The target is a DUF1659 domain-containing protein from Youngiibacter.

Target sequence: MAVSVNKETTALLITYIKEVVNGKTTYESRRFRNFKTAALPEDIHEIAAKISSLGEQATFSYKLEDVSSLAAV

Starting nanobody (VHH), numbered sequentially along the chain: QVQLVESGGRLVQTGGSLRLSCAASGDTISNYVMGWFRQAPGKEREFVAAISSRRGTAYYADSVAGRFTISRDNAKNTVALQMNSLKPEDTAIYYCAALGSPYSGNPGAYWGQGTQVTVSS

Both the target–binder complexes and the binding outcomes drawn from them are computed predictions, not measurements.

## Candidate 1: T57S

The starting design is the first reference for comparison. Its CDR2 residue T57 hydrogen-bonds to target D43 and rests against D43 and I47. With T57S, predicted affinity falls. The complex cannot be modeled reliably, so the new contacts are unknown. Serine keeps the hydroxyl but lacks a methyl group, which may matter in these surroundings.

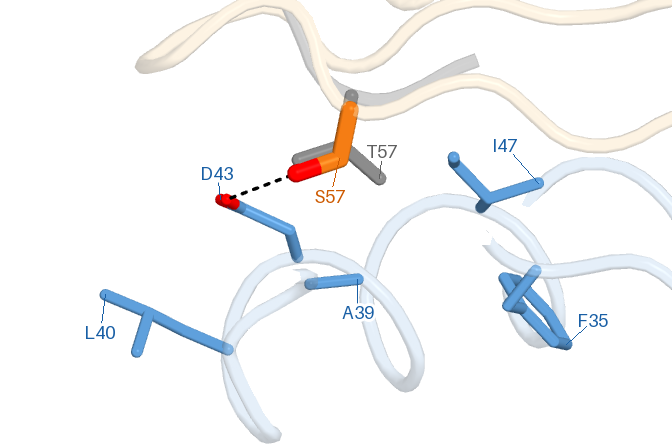
T57S near target A39, D43 and I47, with the old side chain in gray, the new one in orange and target residues in blue. These views use one predicted model apiece and draw its polar contacts as dashes; the text goes by what most predictions agree on, which may be fewer bonds.

## Candidate 2: L99Y

L99, in the binder's CDR3, lies against K50 and L54 of a target helix. The predicted effect of L99Y is negative. No dependable binding geometry emerges; a long, rigid tyrosine may fit this helical surface less well than leucine.

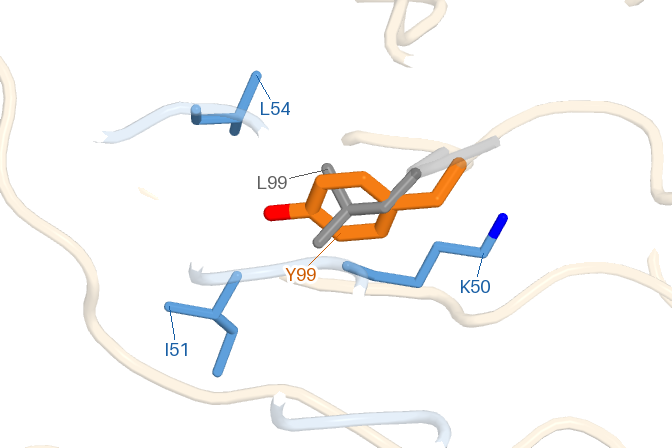
L99Y beside target K50, I51 and L54.

## Candidate 3: P102E + A109F

Both mutations are in CDR3, where P102 has no lasting contact with the target and A109 only grazes target L54. The pair comes out far behind in the prediction, and the binder's placement is uncertain. Phenylalanine could crowd the helix, or replacing proline with a charged residue could disturb the loop, but the two effects cannot be separated.

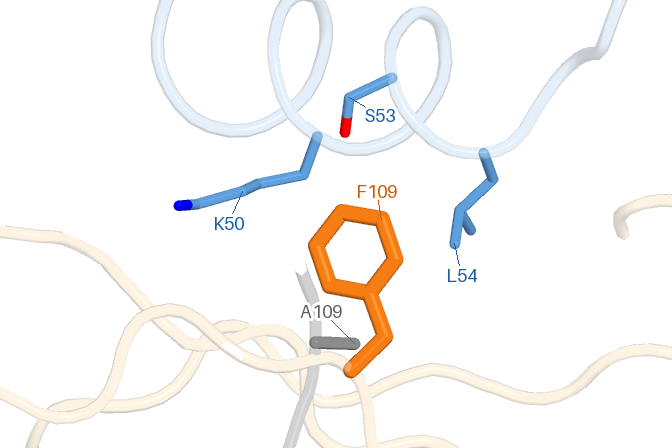
A109F near target K50, S53 and L54.

## Candidate 4: S53I + Y59H

In CDR2, S53 hydrogen-bonds to target E46 through both backbone and side chain, while Y59 sits against target F32, N34, F35 and I47. Predicted affinity falls sharply, leaving no trustworthy model of the complex. Isoleucine has no hydroxyl to offer E46, and histidine brings a smaller, more polar ring to a largely hydrophobic patch. Either could contribute.

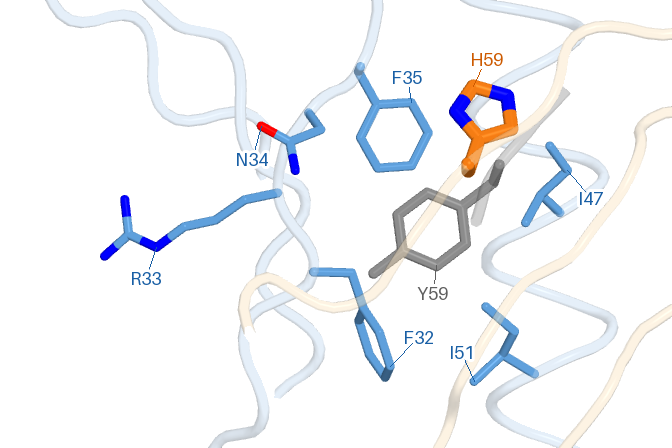
Y59H among target F32, N34, F35 and I47.

## Candidate 5: Y59H

Here Y59H is made alone, replacing the tyrosine that meets target F32, N34, F35 and I47. It is predicted to diminish binding, again without a clear docking geometry. Histidine probably covers the patch less well than tyrosine. The loss is smaller than in candidate 4, which suggests that S53I carried a cost of its own.

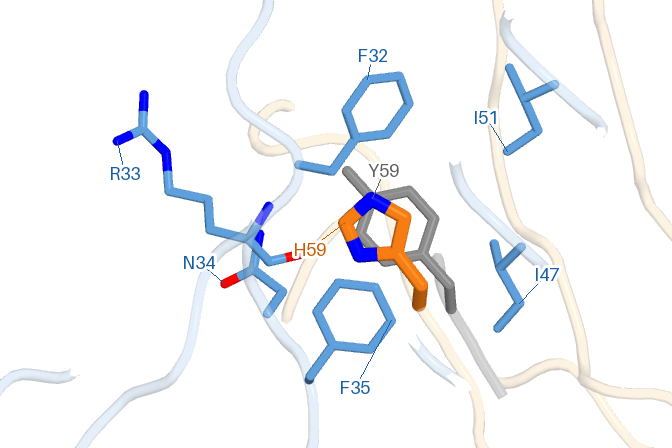
Y59H with target F32, R33, N34, F35, I47 and I51.

## Candidate 6: A50L + A58W

These two CDR2 alanines hardly reach the target: A50 brushes I47 and I51, and A58 brushes F35. Enlarging both is predicted to boost binding, and this design becomes the reference.

L50 now nestles against the two target isoleucines. W58 lies along the target loop at N34, F35 and K36, forming a backbone-to-backbone hydrogen bond with K36. In the binder's framework, Y60 gains a similar bond with target N34, and A65 also meets N34. Binder R55 loses its close packing with target D43, as does T57 with I47. The gain probably comes from filling hydrophobic space and pairing the backbones, though neither mutation can be credited alone.

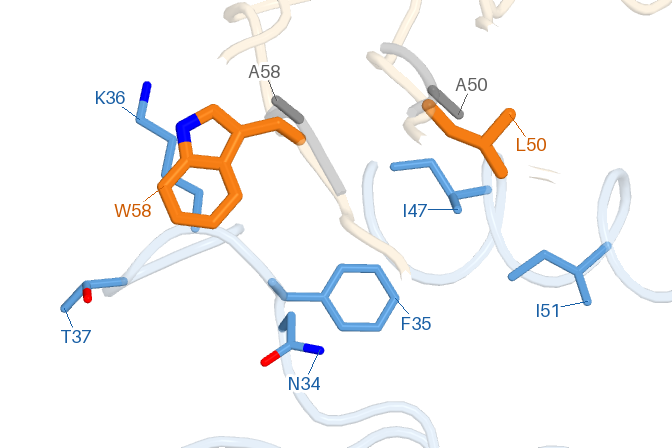
A58W and A50L with target N34, F35, K36, I47 and I51.

## Candidate 7: R54H + Y59F

Binder R54, in CDR2, skims target D43 and E46, and Y59 contacts target F32, N34, F35 and I47. This pair is expected to hurt binding.

H54 remains at the fringe. F59 keeps the tyrosine's partners and adds target L12 and I51, but binder Y60 loses a backbone hydrogen bond to N34. That loss, or the removal of a positive charge near two acidic residues, may outweigh the added hydrophobic contact.

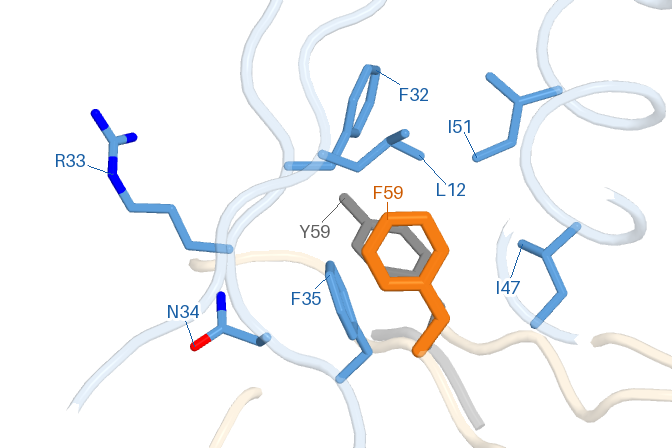
Y59F among target L12, F32, N34, F35, I47 and I51.

## Candidate 8: W58Y

Binder W58 covers target N34, F35 and K36 and pairs its backbone with that of K36. W58Y comes out far behind in the prediction, with no well-defined complex. Tyrosine could in principle make the same backbone bond, so the result suggests that the broad indole ring itself helps hold the two loops together.

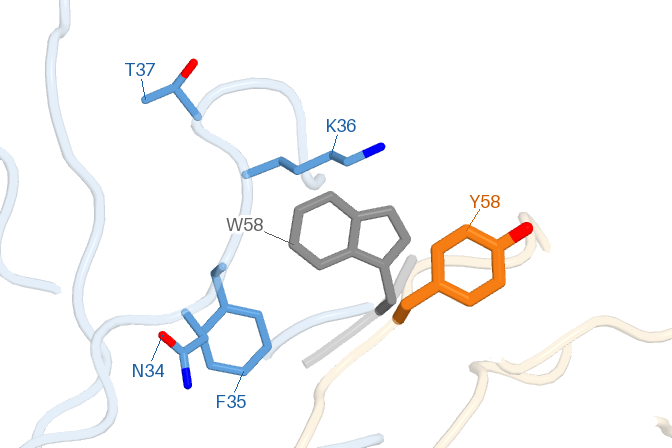
W58Y alongside target N34, F35, K36 and T37.

## Candidate 9: T57L + Y59T

In the reference, T57 touches target A39 and D43 and hydrogen-bonds to D43, while Y59 meets target F32, N34, F35 and I47. The predicted effect is strongly negative. The model does not settle on a placement, but the chemistry offers two possible causes: leucine cannot hydrogen-bond to D43 through its side chain, and threonine is too short to replace an aromatic ring.

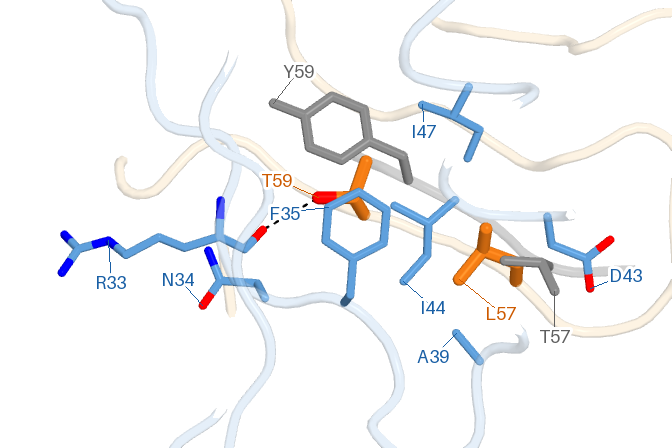
T57L and Y59T near target N34, F35, A39, D43 and I47.

## Candidate 10: G56L + T57I

Binder G56 makes only glancing contact with target K36, and its neighbor T57 sits by target A39 and hydrogen-bonds to D43. With both made hydrophobic, predicted affinity falls steeply and the binding mode is unresolved. Isoleucine keeps threonine's branching but lacks its hydroxyl, and leucine may be too bulky for this turn of CDR2. Their separate costs are unknown.

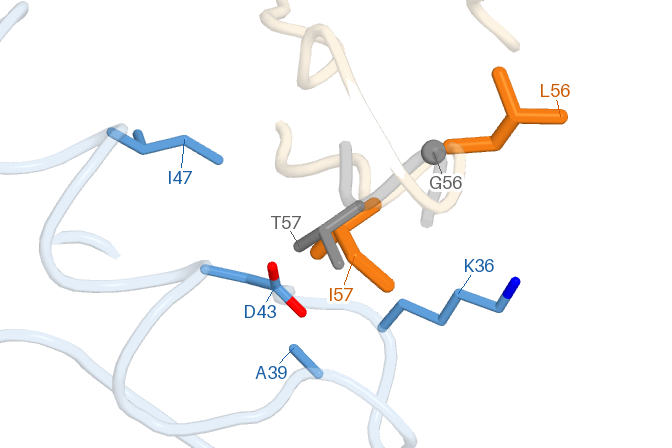
T57I and G56L near target K36, A39, D43 and I47.

## Candidate 11: T57S + P102S

T57S returns, now in a binder carrying L50 and W58. The threonine contacts target A39 and D43, with a hydrogen bond to D43, while P102 has no persistent partner on the target. Predicted affinity rises, and both mutations enter the reference.

S57 preserves the threonine's contacts, and S102 stays away from the interface. Binder Y59 trades contact with target N34 for R33. These small shifts do not explain the gain. The contrast with candidate 1 could reflect P102S, or a methyl group that matters less now that position 57 no longer leans on target I47.

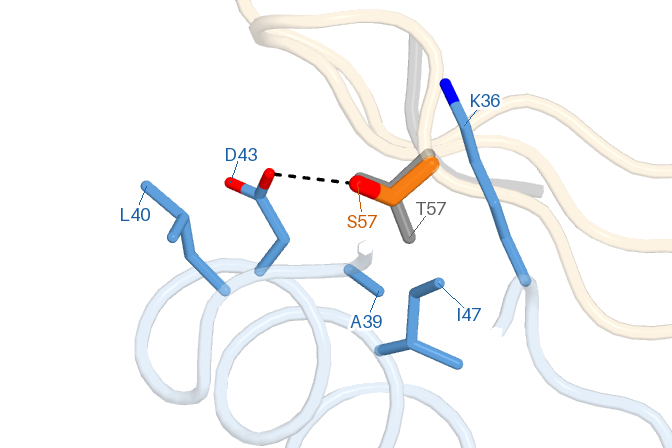
T57S near target A39, L40, D43 and I47.

## Candidate 12: G56S + Y59N

Binder G56 lies just within reach of target K36, and Y59 now rests on target F32, R33 and F35. The combination is predicted to diminish binding greatly.

S56 remains peripheral, while N59 keeps only F35. Binder framework residue F47 also loses target I51 and L54, and W58 loses N34. The pattern suggests that a small polar residue at 59 loosens the surrounding interface, although this pair alone cannot establish that.

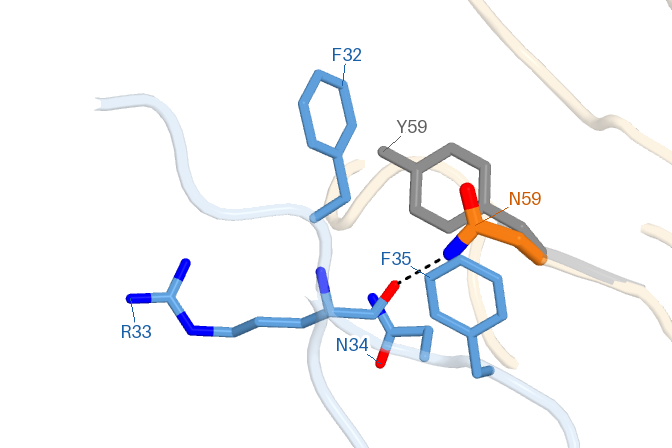
Y59N beside target F32, R33, N34 and F35.

## Candidate 13: S52T + W58A

In CDR2, S52 fits against target D43 and I47, while W58 spans target N34 to K36 and shares a backbone bond with K36. Predicted affinity falls a long way, and no credible arrangement of the complex is found. Removing the indole is a plausible cause given the W58Y result, but threonine's extra methyl could also crowd the helix.

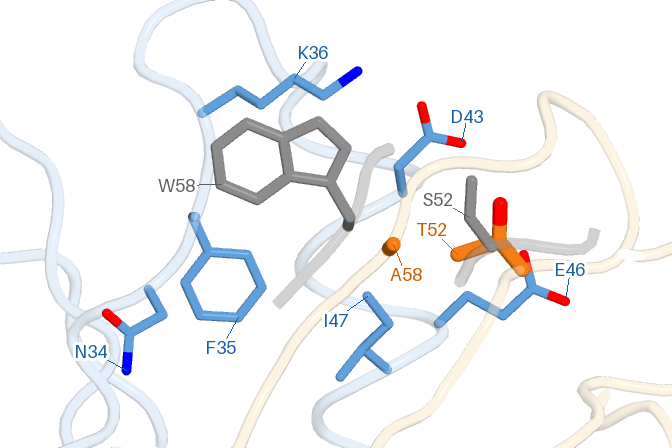
S52T and W58A with target N34, F35, K36, D43, E46 and I47.

## Candidate 14: S53A + W58P

Binder S53 holds target E46 through backbone and side chain, and W58 lines the target loop from N34 to K36. These mutations are expected to hurt binding badly.

A53 retains only the backbone bond to E46. P58 makes no sustained contact, consistent with proline lacking both the large ring and a backbone NH to donate. Binder Y59 gains target N34, I47 and I51, but binder F47 loses I51 and L54, and S57 loses A39. The new contacts around Y59 apparently cannot compensate.

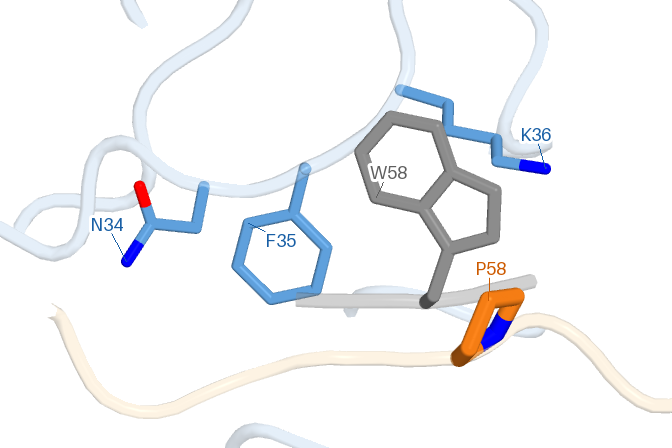
W58P beside target N34, F35 and K36.

## Candidate 15: G56S

This time G56S is the only mutation, at a glycine that just brushes target K36. It comes out ahead in the prediction and is carried forward as the reference.

S56 is no more engaged than glycine was, and W58 loses contact with target N34, so the contacts do not account for the improvement. Serine may restrain the CDR2 turn. The result also points to Y59N as the source of the loss in candidate 12.

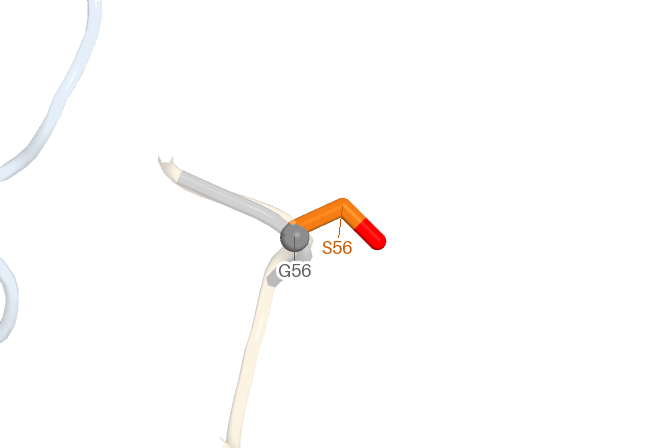
G56S, with no target residue close enough to be drawn.

## Candidate 16: L50R + Y59F

Binder L50 sits against target I47 and I51, and Y59 against target F32, R33 and F35. The predicted effect is negative and large, and the binder has no reliable position on the target. Burying arginine's charge against two isoleucines is probably costly. Y59F also appeared in the less favored candidate 7, but neither candidate isolates it.

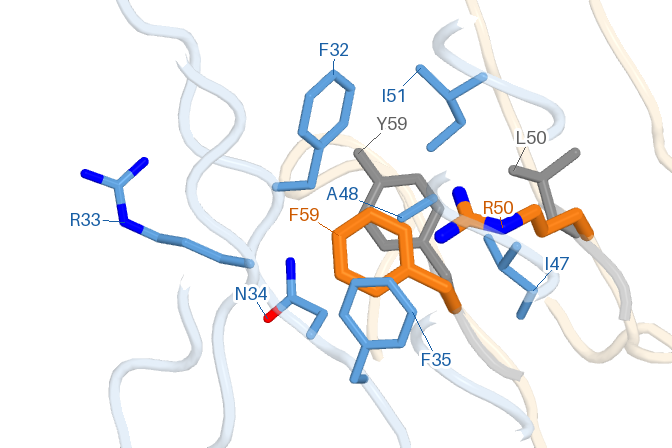
L50R and Y59F, overlaid on the reference pose, near target F32, R33, F35, I47 and I51.

## Candidate 17: S52D + G108N

Binder S52 touches target D43 and I47, whereas G108 in CDR3 has no consistent target contact. The pair finishes well behind the reference in the prediction, with the geometry of the complex left uncertain. Aspartate would bring a negative charge close to target D43 and E46, making repulsion a reasonable explanation. An effect of G108N on loop shape cannot be excluded.

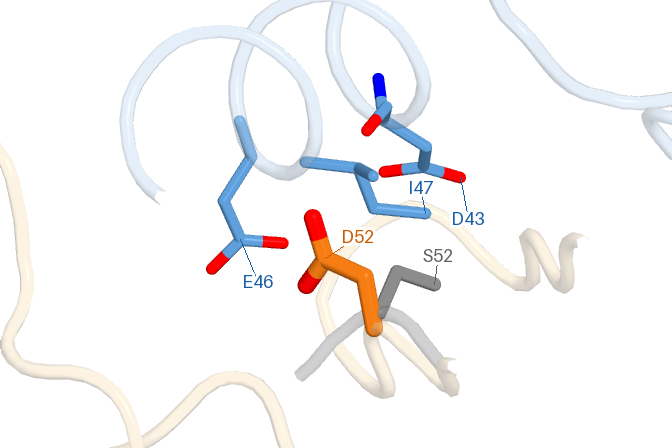
S52D, overlaid on the reference pose, beside target D43, E46 and I47.

## Candidate 18: L50F

L50F puts an aromatic ring in place of the binder leucine that meets target I47 and I51. Predicted affinity falls. F50 touches the same isoleucines, so the contacts alone give no reason for the loss. A flat, rigid ring may simply match their shape less well than a branched aliphatic chain.

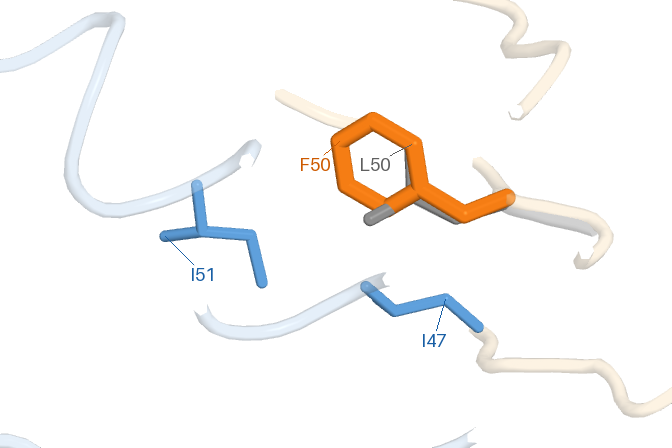
L50F against target I47 and I51.

## The final design and what the target favors

The best design is candidate 15, which carries A50L + G56S + T57S + A58W + P102S. Its predicted binding is far better than that of the starting nanobody, and its interface is modeled with confidence.

Final sequence: QVQLVESGGRLVQTGGSLRLSCAASGDTISNYVMGWFRQAPGKEREFVALISSRRSSWYYADSVAGRFTISRDNAKNTVALQMNSLKPEDTAIYYCAALGSSYSGNPGAYWGQGTQVTVSS

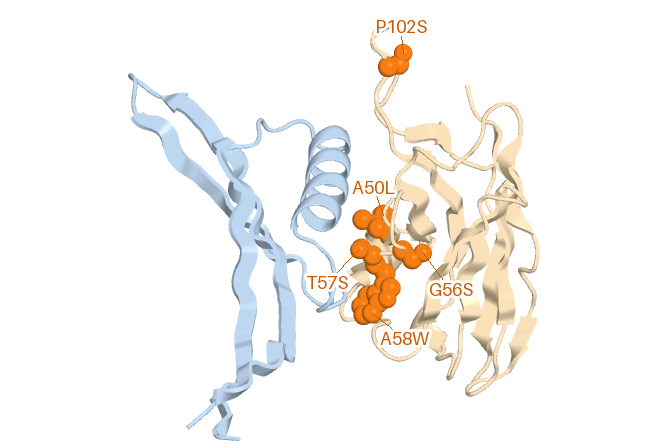
The final complex, with the target in pale blue, the binder in pale orange and the side chains that differ from the start as orange spheres.

The predictions favor a binder that uses CDR2 and the neighboring framework to engage both a target helix and the loop before it. The helix's nonpolar face, formed by I47, I51 and L54 with K50 alongside, is covered by binder V33, F37, F47, L50 and L99. Leucine is preferred to phenylalanine at binder position 50 and to tyrosine at 99, so fit appears to matter more than bulk.

The acidic stretch of the helix, E42, D43 and E46, is best matched in these models by small hydroxyl-bearing residues and a positive charge. Binder S52 fits close to D43, S53 hydrogen-bonds to E46, S57 hydrogen-bonds to D43, and R55 forms salt bridges with E42 and D43. Serine is also favored over glycine at binder position 56, though it scarcely reaches the target.

Along target F32 to K36, the predictions favor tryptophan at binder position 58 and tyrosine at 59, with every candidate that replaces either falling behind. The backbones of binder W58 and Y60 pair with target K36 and N34, while binder D62 forms a salt bridge with R33 and a hydrogen bond with N34.

The predictions argue against shrinking the aromatics at binder positions 58 and 59. On the less direct evidence of paired mutations, they also disfavor a charge at 50, an acid at 52, and the loss of the hydroxyl at 53 or 57.